Student: A tyrosine stands out on the helix where this bacterial exonuclease meets a 78-residue minibinder. How does the binder sit against it?

The target sequence is MSKKTPWIFVDCEARGTSPVYGVLTEFGAVHYDTRDTFHGRLFEATPDPANPAVSIVGERVATDAEVAGSFAAWLYAHLGSTPPVFVSDNPAYDWQWIAGMFDRAGLDNPFGHSARRIGDFWAGLNRNWSDTQSWKRLRRTAHDHNPVNDAMGNVEAFEEILRMVSDSMAGP

The starting binder is RKKRETNFQFSPGELAAEVKFLRQFKALAEEHGYDPADVDPDEVEDPELKRFAKVADILFGALEANGFTLEEILRRIQ

Backbone model:
């Protein structure tokens, strides 16, 4: 019997390429099993009406410590000390921002040192190393500037991927 | 230092999670023989309690900045 899986889907918005030279501005997190959400807001962000894929970043509204503490509390409230699994569209990008926030806060990173990429699982299922993107057709939530909605879209897509796996394994 | 004024506010869902976490912290601290109001994370040997205590310190600070007293926080996590 599979255990309840502590998958946390994360989507980050940031300026720059890494925490060394850039700034995390906000992120969304979705607990897969409960669909509870967390919206980490370090800066005010409003939609750019001229380019909806981009937000206008305003003033800082929280320190890294405040957001990291609140996020860690949210994680531990769901999981106790069971380690969460970080999942995203591009964890090479998203994970670094979250790790940097925890480092600056002086907190242990609850996700540790690893993360899961949805597209790699998809590529493996289709036995096609080059196809890490076509799973995105399964997202139902419209992509917008709100990282919580973007993370939820990935949850919905991943749920469908798992349903496909379950259907293909339903044999005699 | 240039003091940054933040508008950090707990949403209703986030506040419920912080309260739930603080209850877990209180139970864990008492299990290890600590007073939850007076845990120094640097003196804690248990890794789980140490992690929880560091987060609790930040939350107590943030709640005080939002106008909650320690007494009000402790009453809510009872």
């Amino acid at each position: 019997m599979s255990k309840k899986t502590p998958w946390i889907f994360v989507d980050c918005e940031a300026r720059g390429t890494s925490p060394v030279y850039g700034v995390l501005t906000e992120f969304g997190a979705v607990h897969y099993d409960t669909r509870d959400t967390f919206h980490g807001r370090l800066f005010e962000a409003t939609p750019d009406p001229a380019n909806p894929a981009v937000s206008i970043v305003g003033e800082r509204v929280a320190t890294d410590a405040e957001v990291a503490g609140s996020f860690a509390a949210w994680l531990y409230a769901h999981l106790g000390s069971t380690p969460p699994v970080f999942v995203s569209d591009n964890p090479a990008y998203d994970w670094q921002w979250i790790a940097g926030m925890f480092d600056r806060a002086g907190l242990d990173n609850p996700f540790g040192h690893s993360a899961r990429r949805i597209g790699d699982f998809w590529a493996g299922l289709n036995r096609n190393w080059s196809d890490t993107q076509s799973w995105k057709r399964l997202r139902r939530t419209a992509h917008d500037h709100n990282p919580v909605n973007d993370a939820m879209g990935n949850v919905e897509a991943f749920e469908e991927i798992l349903r496909m796996v379950s259907d293909s394994m339903a044999g005699p | 230092r240039k003091k940054r004024e933040t508008n950090f506010q707990f949403s209703p869902g986030e506040l419920a999670a912080e309260v739930k976490f603080l209850r877990q912290f209180k139970a864990l601290a008492e299990e290890h023989g600590y007073d939850p109001a007076d845990v120094d994370p640097d003196e804690v040997e248990d890794p789980e309690l140490k992690r929880f205590a560091k987060v609790a310190d930040i939350l107590f600070g943030a709640l005080e900045a939002n106008g909650f007293t320690l007494e009000e926080i402790l009453r809510r996590i009872q």

Tutor: That tyrosine is the target's Y76, met by binder F21 from the first helix and F52 from the second. Binder A17 rests against target W74, while binder V55 lies over target G69, A72, A73 and L107. Every structure and change in binding here is computed, not measured. Each round mutates the best binder so far, which we call the reference.

Student: What's the likely effect of E14K with F52I?

Tutor: Likely a loss in binding. On the first helix, K14 reaches target F38 and the H39 backbone, where E14 has no steady contact. But I52 gives up the phenylalanine's contact with target Y76, and binder E48 loses its hydrogen bond to target S81. Removing the aromatic ring may be the cost, though the mutations aren't separated.

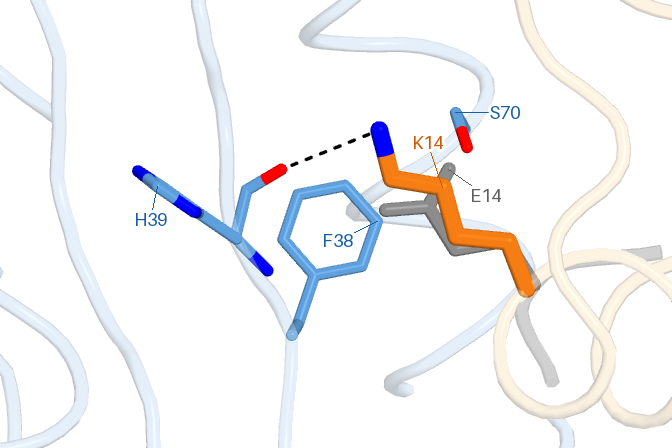
E14K is shown near target F38, H39 and S70, with the old side chain gray, the new one orange and target residues blue. These views use one predicted model apiece and draw its polar contacts as dashes; only those that persist from model to model count as bonds in the text.

Student: How does Q24K compare with the reference?

Tutor: It probably matches it. Q24, on the first helix, only grazes target Y76 and A77, whereas lysine donates hydrogen bonds to the backbone of Y76 and L79. Binder E48 loses its bond to target S81, perhaps offsetting the gain. The starting design stays.

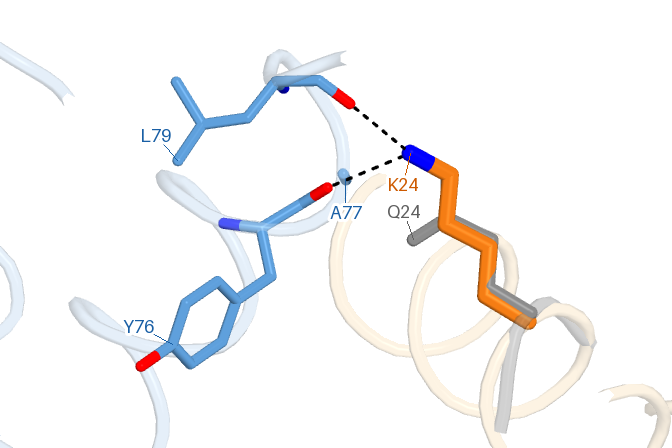
Q24K is shown beside target Y76, A77 and L79.

Student: Should A17E be considered a downgrade?

Tutor: Yes, a predicted downgrade. Both side chains touch target W74, but a charged carboxylate may suit that aromatic surface less than a small methyl does. The second helix's contacts also shift: I58 gains target A65, and V55 loses target A73.

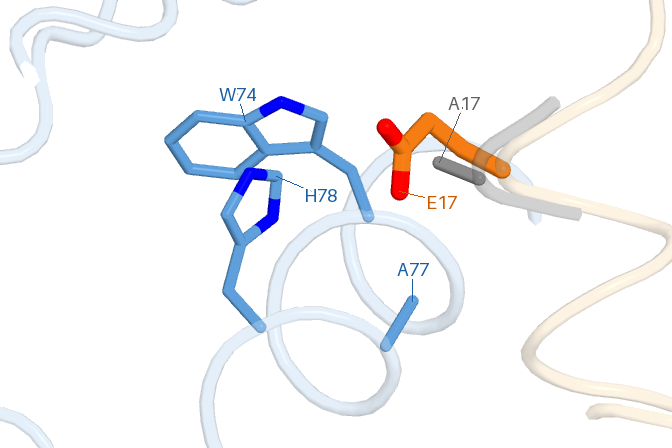
A17E is shown with target W74, A77 and H78.

Student: Does T6S give the target a stronger partner?

Tutor: No, an equivalent one is predicted, so it isn't kept. This loop threonine just brushes target V61, and serine, a methyl shorter, makes no lasting contact. That touch seems dispensable.

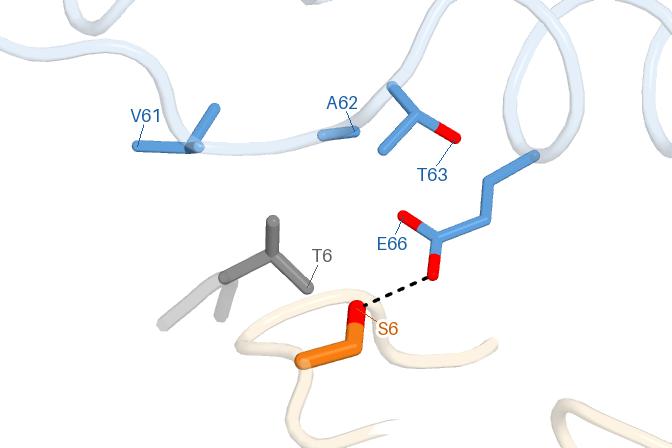
T6S is shown near target V61, A62, T63 and E66.

Student: I need a binder at least as good as the reference. Does V19F with Q24K clear that bar?

Tutor: Yes, and it is predicted to surpass it, so both carry forward. K24 again bonds to the backbone of target Y76 and L79, and now leans on A77. Binder F8 gains target V67, binder I58 gains target A65, and binder E14 bonds to the target's H39 backbone, while the bond to target S81 goes.

Position 19, also on the first helix, has no steady target contact with either side chain. Since Q24K alone is neutral, V19F appears to matter, by itself or with the lysine, but direct contacts don't explain how.

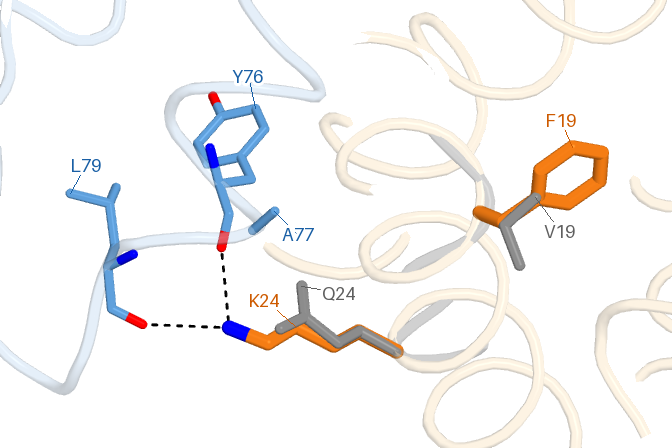
Q24K and V19F are shown with target Y76, A77 and L79.

Student: Does the E18D variant bind less well than this reference?

Tutor: No, just as well in the prediction, and the reference stays. E18, on the first helix, hydrogen-bonds to target S70. The shorter aspartate only skims S70 and A73, suggesting that the bond adds little.

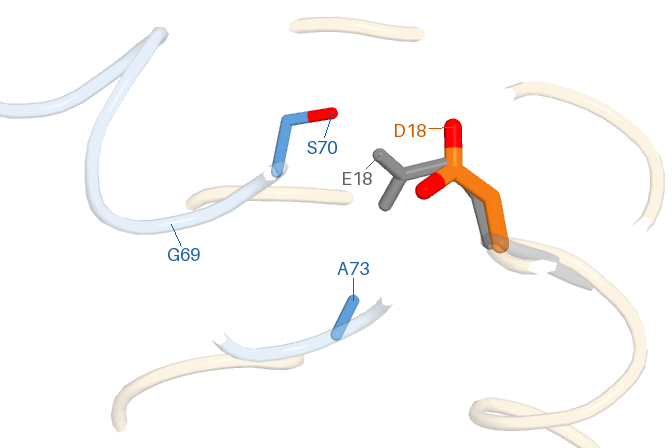
E18D is shown beside target G69, S70 and A73.

Student: What's the likely effect of A62L?

Tutor: Likely a gain in binding, and it becomes the reference. Alanine at this second-helix position makes no steady contact, but leucine reaches target E66, plausibly covering the nonpolar stem of that glutamate. Binder K54 also gains target L107, while binder V55 loses target G69.

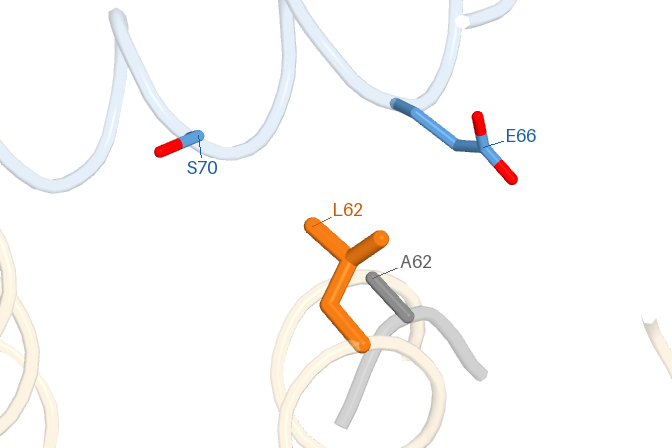
A62L is shown with target E66 and S70.

Student: How does F52I with L59F compare with the reference?

Tutor: It probably underperforms by a wide margin. I52 keeps contact with target Y76 this time. On the same helix, L59 sits against target S70 and A73, whereas F59 hardly reaches S70. The binder's loop gains contacts with target V61 and A62, but losses include binder K20's bond to the target's A77 backbone. The bulky ring may fit poorly, although F52I, present in an earlier losing pair, could share the blame.

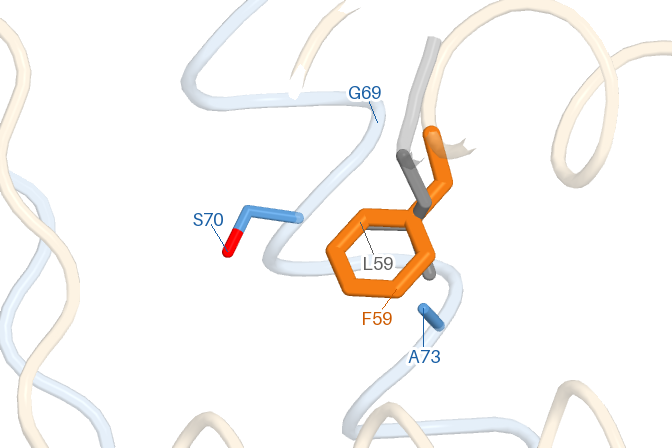
L59F is shown near target G69, S70 and A73.

Student: Would K54R count as a downgrade?

Tutor: No, essentially a lateral move in predicted binding. The second-helix lysine lies against target L107, while arginine keeps the charge but only brushes G106 and L107. That contact seems to count for little, and K54 stays.

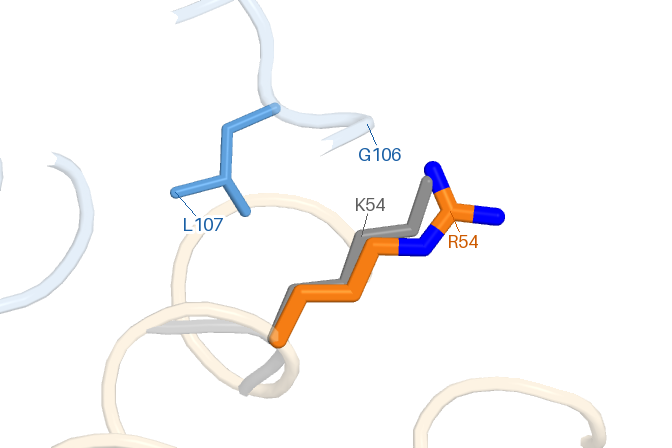
K54R is shown beside target G106 and L107.

Student: Could L59V give the target a stronger partner?

Tutor: Yes, a stronger one is predicted, and it is the new reference. Leucine's contact with target S70 and A73 gives way to a light touch on G69 and A73, so added contact isn't the explanation. A smaller side chain may let the helices settle together more comfortably, which would also fit the poor showing of the pair containing L59F.

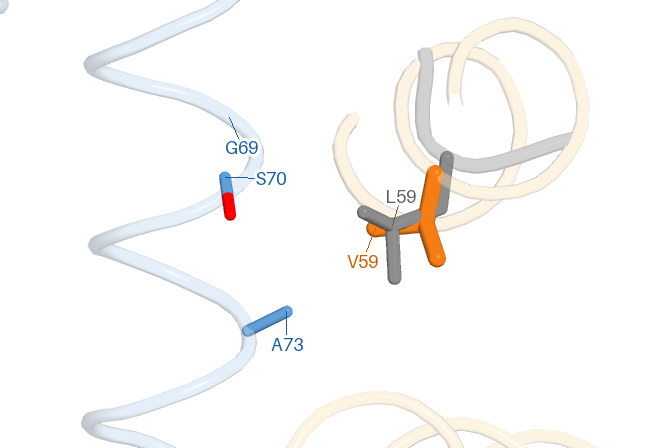
L59V is shown with target G69, S70 and A73.

Student: Is A17I with L62F at least as good as the reference?

Tutor: No, it is expected to fall far short. I17 still touches target W74, but F62 loses leucine's contact with target E66. Binder N7 also lets go of target V61, and binder E14 of target F38. Crowding at position 17 would agree with the A17E result, but either mutation could be responsible.

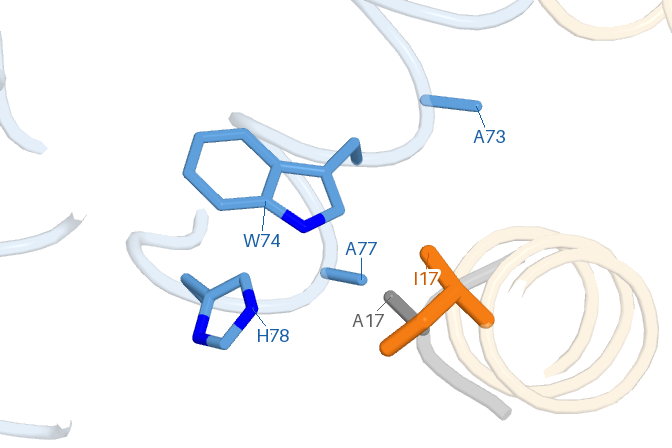
A17I is shown near target A73, W74, A77 and H78.

Student: Does the F21I variant bind less well?

Tutor: Yes, far less well by prediction. Isoleucine retains target A73 and Y76 and even adds A77. However, binder K24 no longer rests on target A77 or bonds to the Y76 and A77 backbone. The broad, flat ring probably provides a fit that branched isoleucine cannot, helping to position that lysine too.

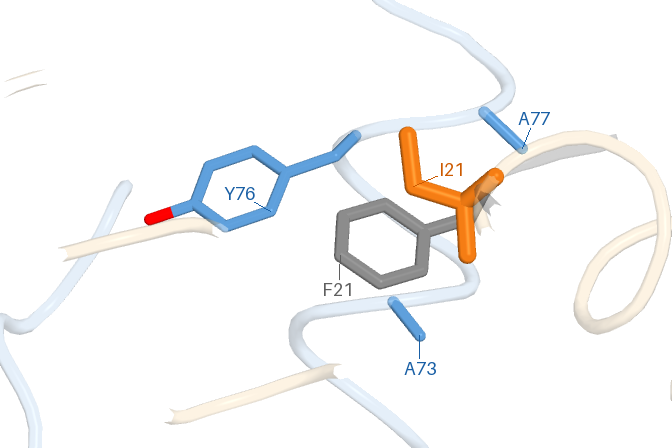
F21I is shown beside target A73, Y76 and A77.

Student: What is E18N likely to do?

Tutor: Likely no real change. Asparagine hydrogen-bonds to target S70, as glutamate does, and adds a bond to its backbone. Neither that bond nor removing the charge brings an evident benefit, so E18 remains.

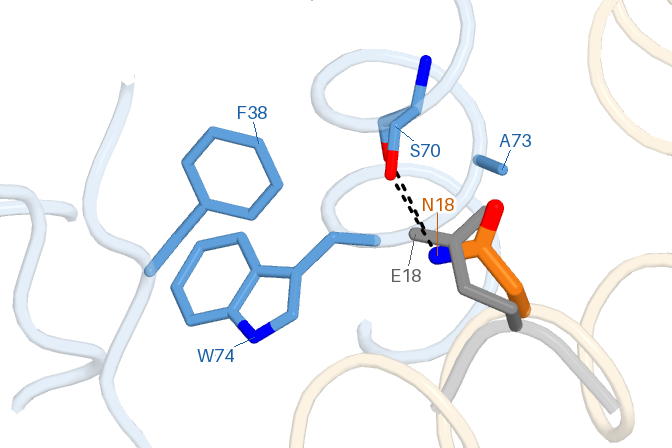
E18N is shown with target F38, S70, A73 and W74.

Student: How does V55N with L62K fare against the reference?

Tutor: It probably underperforms badly. In the reference, binder V55 covers target A72 and A73, and binder L62 meets target E66. The variant cannot be placed reliably on the target, so its contacts are unknown. Making both hydrophobic positions polar plausibly undermines the second helix's binding face, but neither mutation can be singled out.

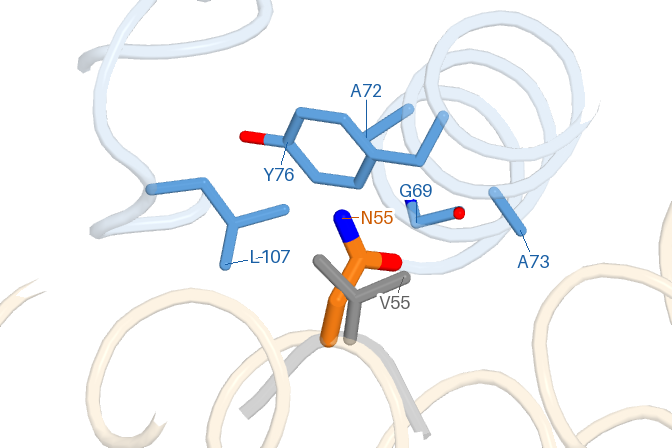
V55N is shown near target G69, A72, A73, Y76 and L107.

Student: Should I regard N7G as a downgrade?

Tutor: No, it is modelled as a lateral move and isn't carried forward. This loop residue bonds backbone to backbone with target V61, which glycine can still do. Asparagine's additional contact with V61 goes, while binder F8 gains a backbone bond there.

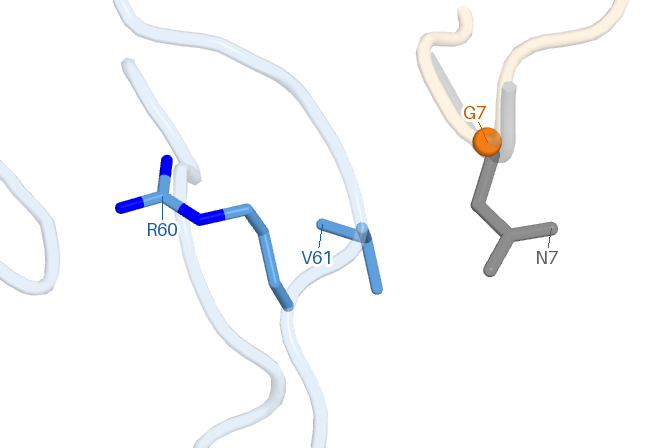
N7G is shown beside target R60 and V61.

Student: Does F8L make a stronger partner for the target?

Tutor: No, the computed binding is equivalent, so F8 stays. Leucine keeps this loop against target A62 and V67, trading S70 for E66. Binder F10 and R51 gain contacts, while binder E18 loses its bond to target S70 and binder K24 its bond to target A77. Either hydrophobic side chain seems to serve.

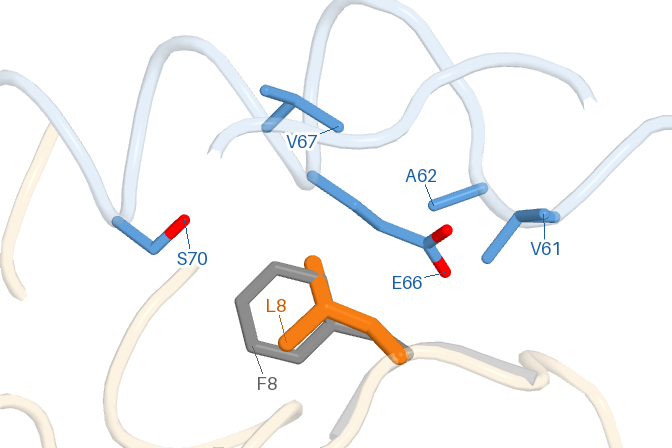
F8L is shown with target V61, A62, E66, V67 and S70.

Student: Does E18A with E45S clear the bar set by the reference?

Tutor: Yes, it is expected to match it, leaving the reference unchanged. Alanine abandons the hydrogen bond to target S70, and binder position 45, in a loop, has no steady contact before or after. With E18D and E18N, this suggests the bond is optional, perhaps because water can satisfy that serine equally well.

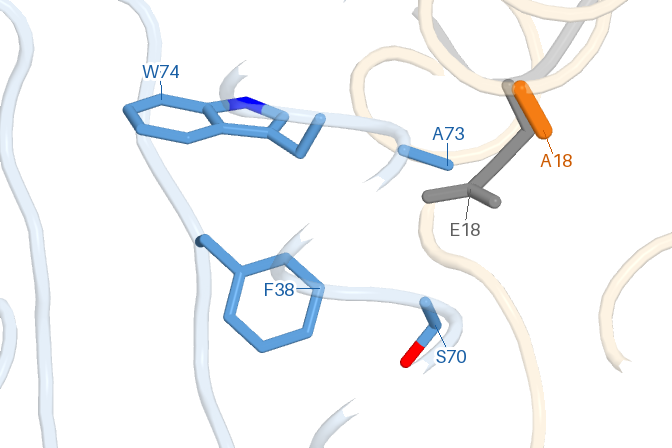
E18A is shown near target F38, S70, A73 and W74.

Student: Which design comes out best overall?

Tutor: The one carrying V19F, Q24K, L59V and A62L. It is predicted to bind far better than the start, and its interface is modelled with confidence.

Its sequence is RKKRETNFQFSPGELAAEFKFLRKFKALAEEHGYDPADVDPDEVEDPELKRFAKVADIVFGLLEANGFTLEEILRRIQ

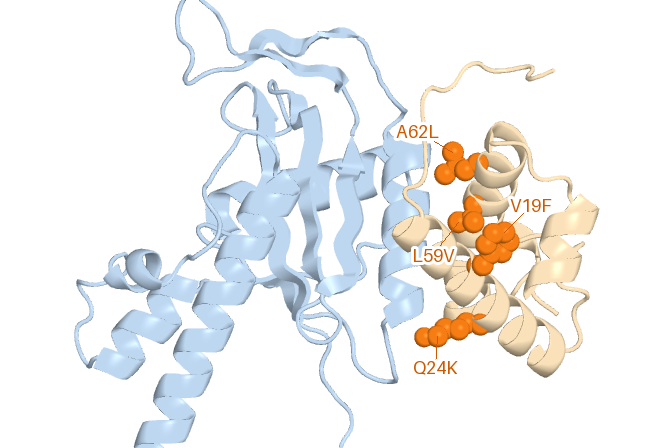
The whole final complex is shown with the target pale blue, the binder pale orange and side chains that differ from the start as orange spheres.

Student: So what does this target want from a binder?

Tutor: The predictions favor a closely fitted hydrophobic face along the target helix from A65 to H78. On the binder's first helix, that means aromatic F21 against target A73 and Y76, and small A17 against target W74. Binder K24 bonds to the backbone at the target helix's end, though its benefit appears only alongside F19.

On the second helix, they favor compact valine at 59 and leucine at 62, reaching target E66. Keeping binder V55 over target A72 and A73, and binder F52 against target Y76, also looks wise, although that evidence comes from paired mutations. Binder positions 6, 7, 8, 18, 45 and 54 tolerate the replacements tried.

The predictions disfavor glutamate at 17 and isoleucine at 21. Less certainly, they warn against extra bulk at 17, phenylalanine at 59 or 62, and polar residues at 55 and 62. Side chains of suitable size and shape appear to matter more here than an extra hydrogen bond.